# A minibinder along the exposed strand of a bacterial O-methyltransferase

The binder covers a surface of a bacterial O-methyltransferase made of a largely hydrophobic strand, a neighboring short helix, acidic loops and the N-terminus. Everything described here, structures and outcomes alike, comes from a structural model and is plausible but untested.

Target: MKLVHGDALDHLADCSDVSFCFLDAEKEVYGACYEAVVGNMVSGGILVADNAINHEDTLRPMLDRALTDERVDALVVPIGKGELLCRKK

Starting binder: QPPRERFIIIISRIGDKVRVRVVFSVEESALSPEEIREIVDMVKDIVKEVDGDIVEVEIEFIVPPGAPVSSLKRILRKVKRILRLLRQ

Modelled complex:
Amino acid sequence: MKLVHGDALDHLADCSDVSFCFLDAEKEVYGACYEAVVGNMVSGGILVADNAINHEDTLRPMLDRALTDERVDALVVPIGKGELLCRKK
Amino acid sequence: QPPRERFIIIISRIGDKVRVRVVFSVEESALSPEEIREIVDMVKDIVKEVDGDIVEVEIEFIVPPGAPVSSLKRILRKVKRILRLLRQ
């Protein structure tokens, strides 16, 4: 285990062949995180982004991107504060 | 500025093997040895829900600024449940 002072986005770019990702980050970086993860996901991989309903106005750009992204099947599930579920095609 | 909260868990396949990477933002005061051990135990529980040979588990704390440890534990429990459901 190691303790690192850094940016989570740098670590996402370093990951390939992603089969599962759970994402709960600041609203300002959600779009960049989404693109990095989905770009590196394998077919059938799953992305779960937390808090999709609770902050819909702020997260609207990322939600609109995911729901129209032809690389994934996406839906918002009304569990808790809302979860965005994406499955890489 | 509000504290940055980042909880990211990534599972990657490398051939027949699996890498699990866990990235957290936590408050610096939350990093007692006892709490680190508890978090490691919770990550081990998550690893049990992953199929395949585990070749690497990396836990990364982004010390300040961050969320309280209770938020981290809630997220880990949620991810364990999600992975369990995906296995069924």

The binder's first strand pairs with the target backbone from D17 to D24, its third strand meets the target's N-terminus, and its second helix covers target F20 and F22. Each mutant is compared with the working design, the best so far. Residues belong to the binder unless assigned to the target.

## The first and third strands

With I8->K and I59->G, predicted affinity decreases, and the model finds no reliable placement for the binder. I8 had rested against target L12 and L23, while I59 touched target M1 and paired with its K2. Burying a charge or making a strand more flexible could each be responsible.

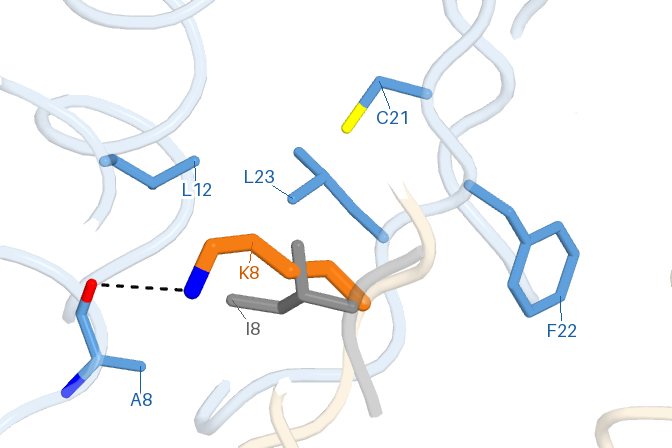
I8->K near target L12 and L23, with the old side chain gray, the new one orange and target residues blue. Throughout, dashed lines are the polar contacts of just the one model drawn; the text follows the consensus of the predictions, so the two can differ.

V63->P increases predicted affinity greatly and becomes the working design. Valine in this loop only grazes target V4, and proline makes no lasting contact. Elsewhere, E5 gains a backbone hydrogen bond with target E26, while I36 and I59 leave the target's N-terminus. The benefit is probably indirect, perhaps from a stiffer loop changing how the binder sits.

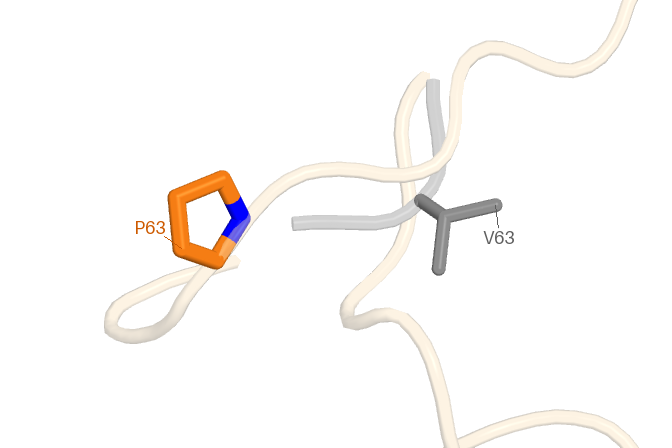
V63->P, with the old binder overlaid on the new pose and no target residue near enough to draw.

I10->G brings a large decrease in predicted affinity. Isoleucine in the first strand fits among target L12, C15 and V18, whereas glycine only brushes target F20 and C21. Removing the side chain likely leaves a hydrophobic hollow empty and loosens the strand.

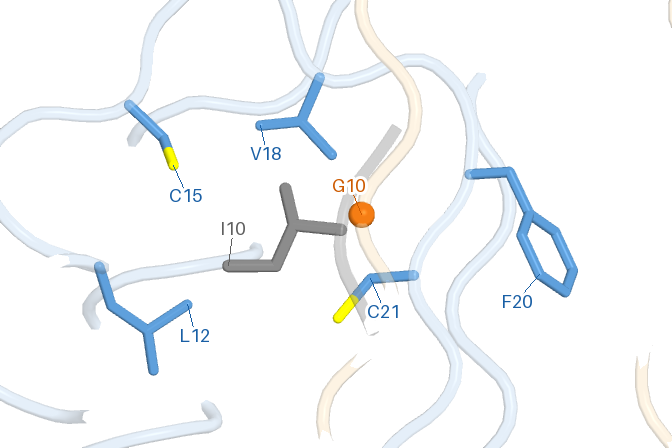
I10->G among target L12, C15, V18, F20 and C21.

## The second helix and the ends of the paired strand

Predicted affinity decreases sharply for R13->L with I82->A. Leucine keeps the backbone bond to target D17 and adds contact with target S19. Alanine, however, loses the helix's hold at this position on target F20, F22 and V48. That loss is the more visible explanation, though the mutations are not separated.

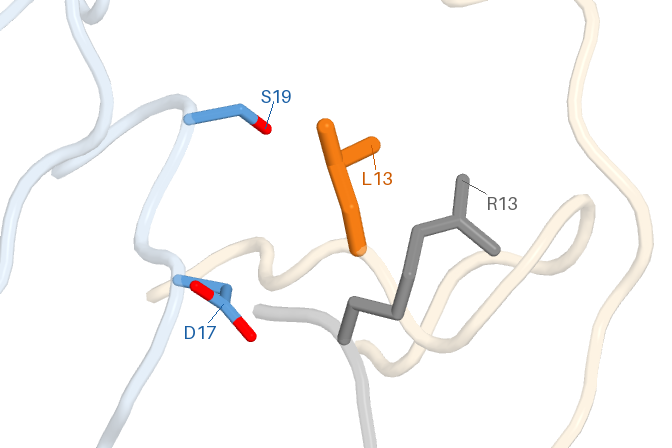
R13->L beside target D17 and S19.

R4->K with E60->R also decreases predicted affinity steeply. The loop lysine lies against target E26, which arginine hardly reached. In the third strand, R60 meets target V4 and H11, replacing a glutamate uncomfortably near target D7. Both changes look helpful, so the contacts do not explain the result.

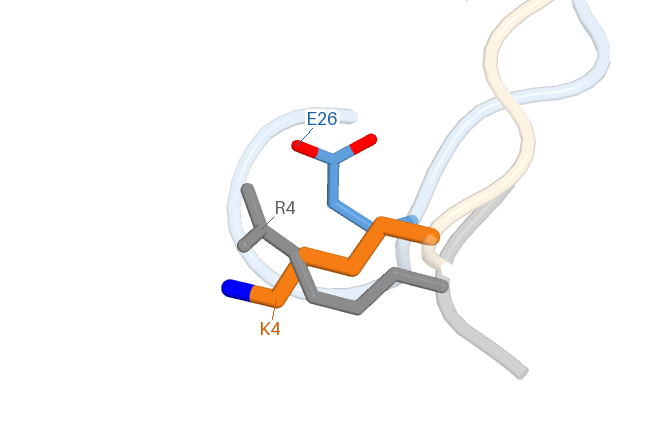
R4->K beside target E26.

For K78->I with I82->K, the decrease in predicted affinity is large, and no dependable pose emerges. K78 had lain on target F22 and formed salt bridges with target D50 and E83. The swap removes that charge and puts one where I82 covered hydrophobic side chains, plausibly mismatching both sites.

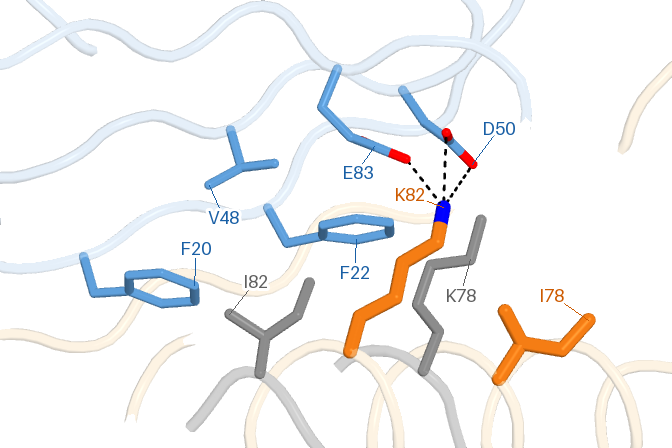
K78->I and I82->K near target F20, F22, V48, D50 and E83.

Combining R6->V and I11->V decreases predicted affinity. V11 preserves the backbone bonds to target S19 and F20 and still touches the aromatic ring's residue. V6 gives up arginine's salt bridge with target E26 and its contact with target V29, and K78 loses its bridge to target E83. Weaker charge pairing is a likely contributor.

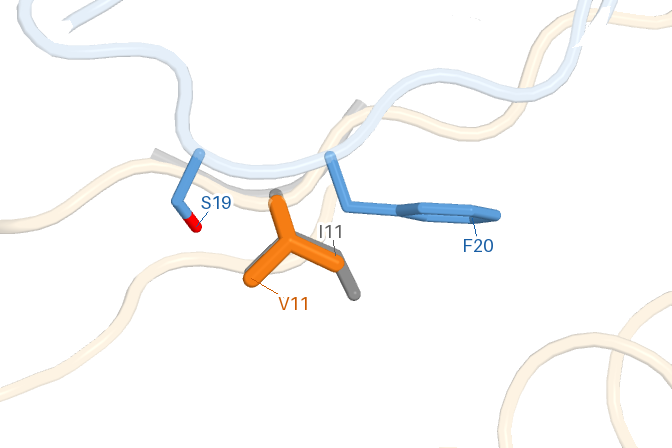
I11->V beside target S19 and F20.

R13->I with V79->K produces a marked decrease in predicted affinity. I13 behaves much as leucine did. K79 still touches target F22 and adds salt bridges to target D24 and D50, but I75 and K78 both come off that phenylalanine. The new charge pairs may not repay the disturbed packing, although losing R13 could also matter.

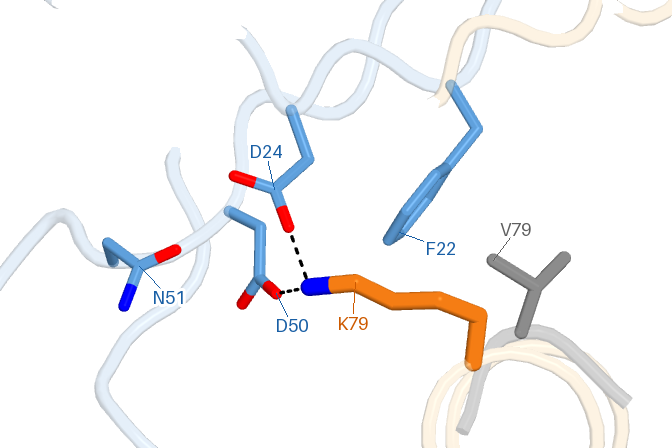
V79->K near target F22, D24 and D50, with the old binder overlaid on the new pose.

## The aromatic patch and the target's N-terminus

F7->V with K78->R leaves predicted affinity essentially unchanged, and neither is kept. V7 retains the backbone bond with target D24. R78 keeps both salt bridges but no longer rests on target F22. This suggests that backbone pairing at 7 and positive charge at 78 matter more than the exact side chains.

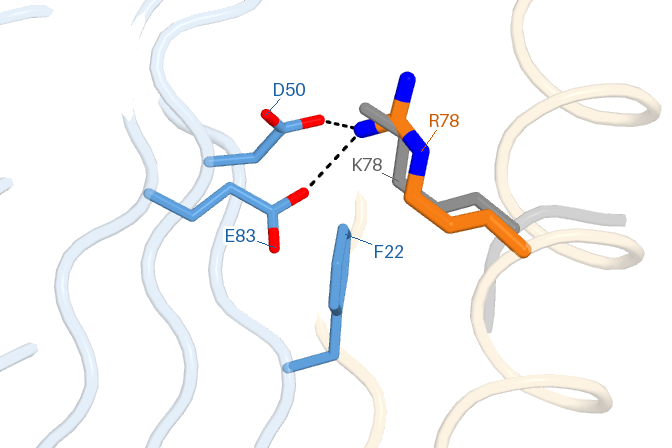
K78->R near target F22, D50 and E83.

After V55->I, predicted affinity is about the same, so valine stays. In the third strand, V55 touches target M1 and pairs with target K2, while isoleucine only skims them. E60 gains contact with target G6. This edge seems to tolerate small rearrangements.

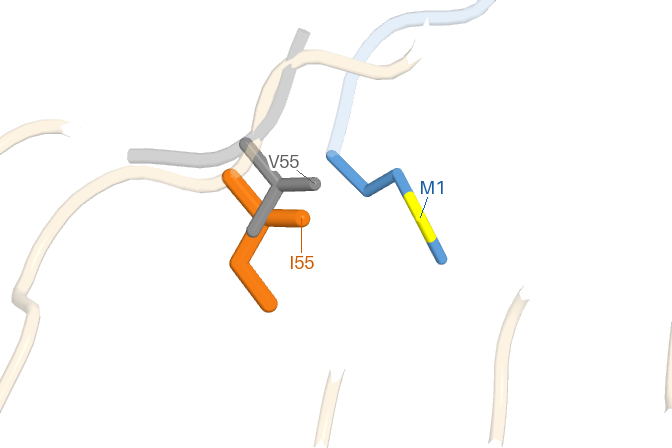
V55->I beside target M1.

V79->L with L86->I decreases predicted affinity substantially. L79 reaches target F20 as well as F22, but I86 largely loses leucine's contact with target F20. K78 also leaves target F22, and I8 leaves target L12. The helix appears sensitive to side-chain shape even when hydrophobicity is preserved.

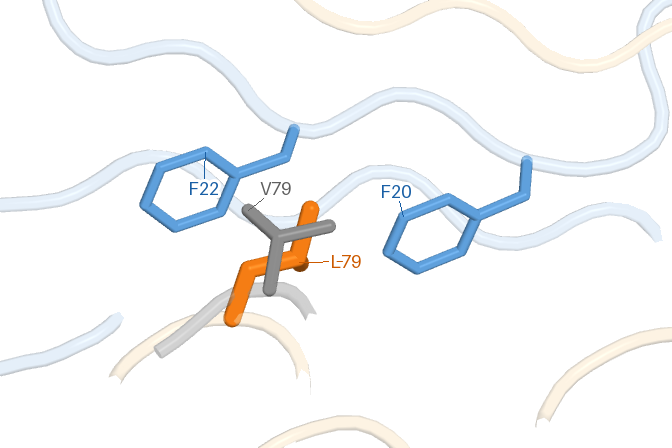
V79->L against target F20 and F22.

Predicted affinity increases with I9->L and I75->L, and both join the working design. L9 keeps its backbone bond to target F22 and now also lies against target F20. L75 covers target F22 as isoleucine did. Nearby, I10 gains target C21 and R21 settles against target H11. A snugger fit may explain the gain, which cannot be assigned to either mutation alone.

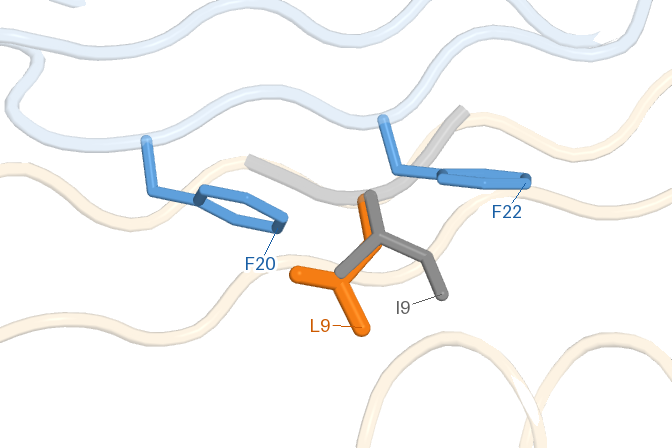
I9->L against target F20 and F22.

## The second strand and the interface rim

F7->Y with R21->A causes a steep decrease in predicted affinity, leaving the pose uncertain. F7 had touched target F22 and paired with target D24. R21, in the second strand, had hydrogen-bonded to the backbone of target H11 and lain along its H11 and C15. Alanine can do neither, though tyrosine's hydroxyl may contribute too.

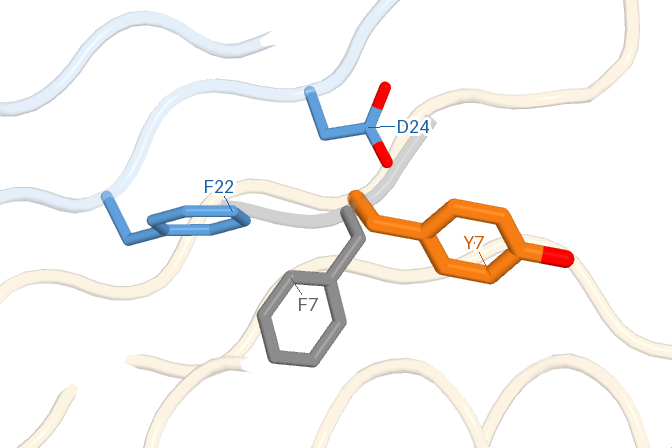
F7->Y near target F22 and D24.

Predicted affinity again decreases greatly with R21->E and L83->H. Glutamate loses the bond to target H11 and scarcely reaches target C15. H83 still meets target F20, but I82 and L86 lose it. Both a missing arginine anchor and a polar residue in the hydrophobic face are plausible causes.

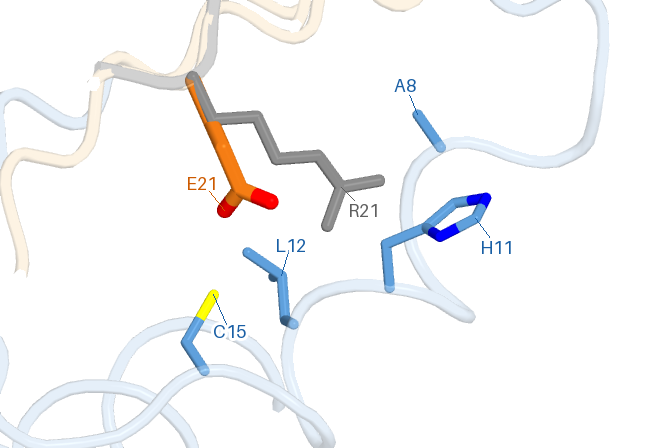
R21->E near target A8, H11, L12 and C15.

S12->L with E56->K gives a large decrease in predicted affinity. L12 adds target C15 to serine's contact with target V18, but I10 loses C15, suggesting crowding. K56 brings a positive charge near target K2, which glutamate only grazed, and V55 loses target M1 and K2. Repulsion may add to the cost.

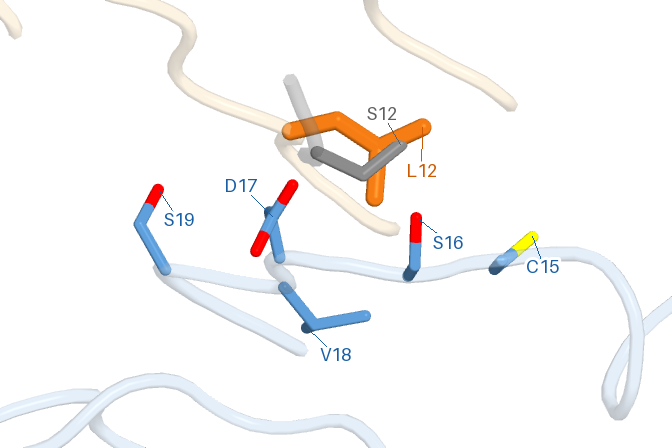
S12->L near target C15, S16, D17 and V18.

P3->N decreases predicted affinity. Both loop residues make only glancing contact with target E26, while distant V55 loses its backbone bond to target K2. Local contacts offer no explanation, though proline may help restrain the loop.

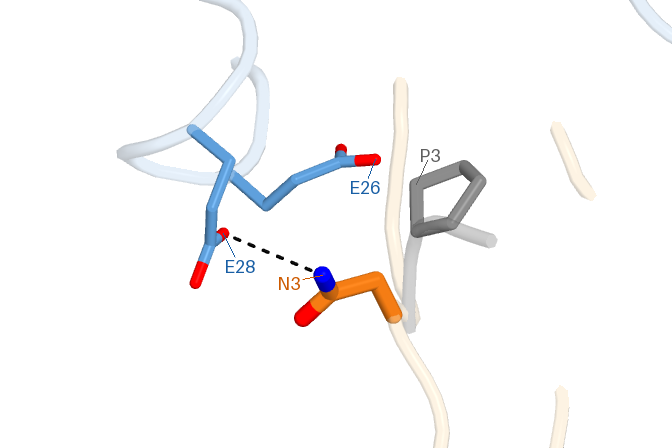
P3->N near target E26 and E28.

## The complete interface

The best design carries V63->P, I9->L and I75->L. Its predicted affinity is far higher than the starting binder's, and its interface is modelled with confidence.

Final binder: QPPRERFILIISRIGDKVRVRVVFSVEESALSPEEIREIVDMVKDIVKEVDGDIVEVEIEFIPPPGAPVSSLKRLLRKVKRILRLLRQ

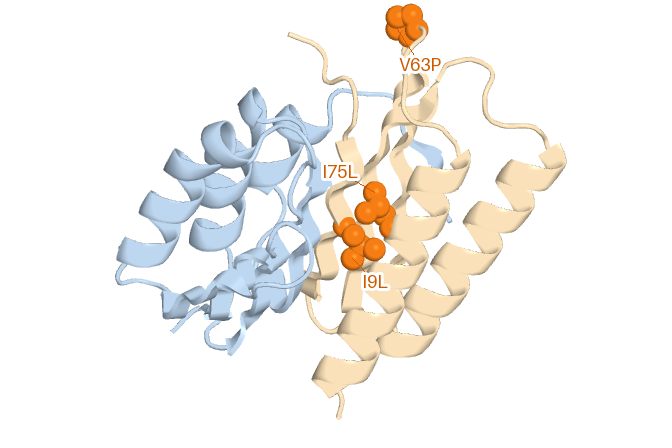
The final complex, with the target pale blue, the binder pale orange and side chains that differ from the start as orange spheres.

The predictions favor a binder strand whose backbone pairs along target D17 to E26, with a substantial hydrophobic side chain at 10 to fill the space among target L12, C15, V18 and C21. Target F20 and F22 are best covered by closely fitted aliphatic residues: leucine at 9, 75, 83 and 86, valine at 79 and isoleucine at 82. Around this core, the favored designs keep R6 near target D7 and E26, a positive residue at 78 for target D50 and E83, and R21 against target H11. Prolines at 3 and 63 are preferred despite making little contact.

The predictions argue against glycine at 10 and, less directly because these mutations came in pairs, against charged or polar residues in the hydrophobic face, shrinking 82, replacing R13 or R21, and placing lysine near target K2. An added contact appears to help only when the neighboring packing survives.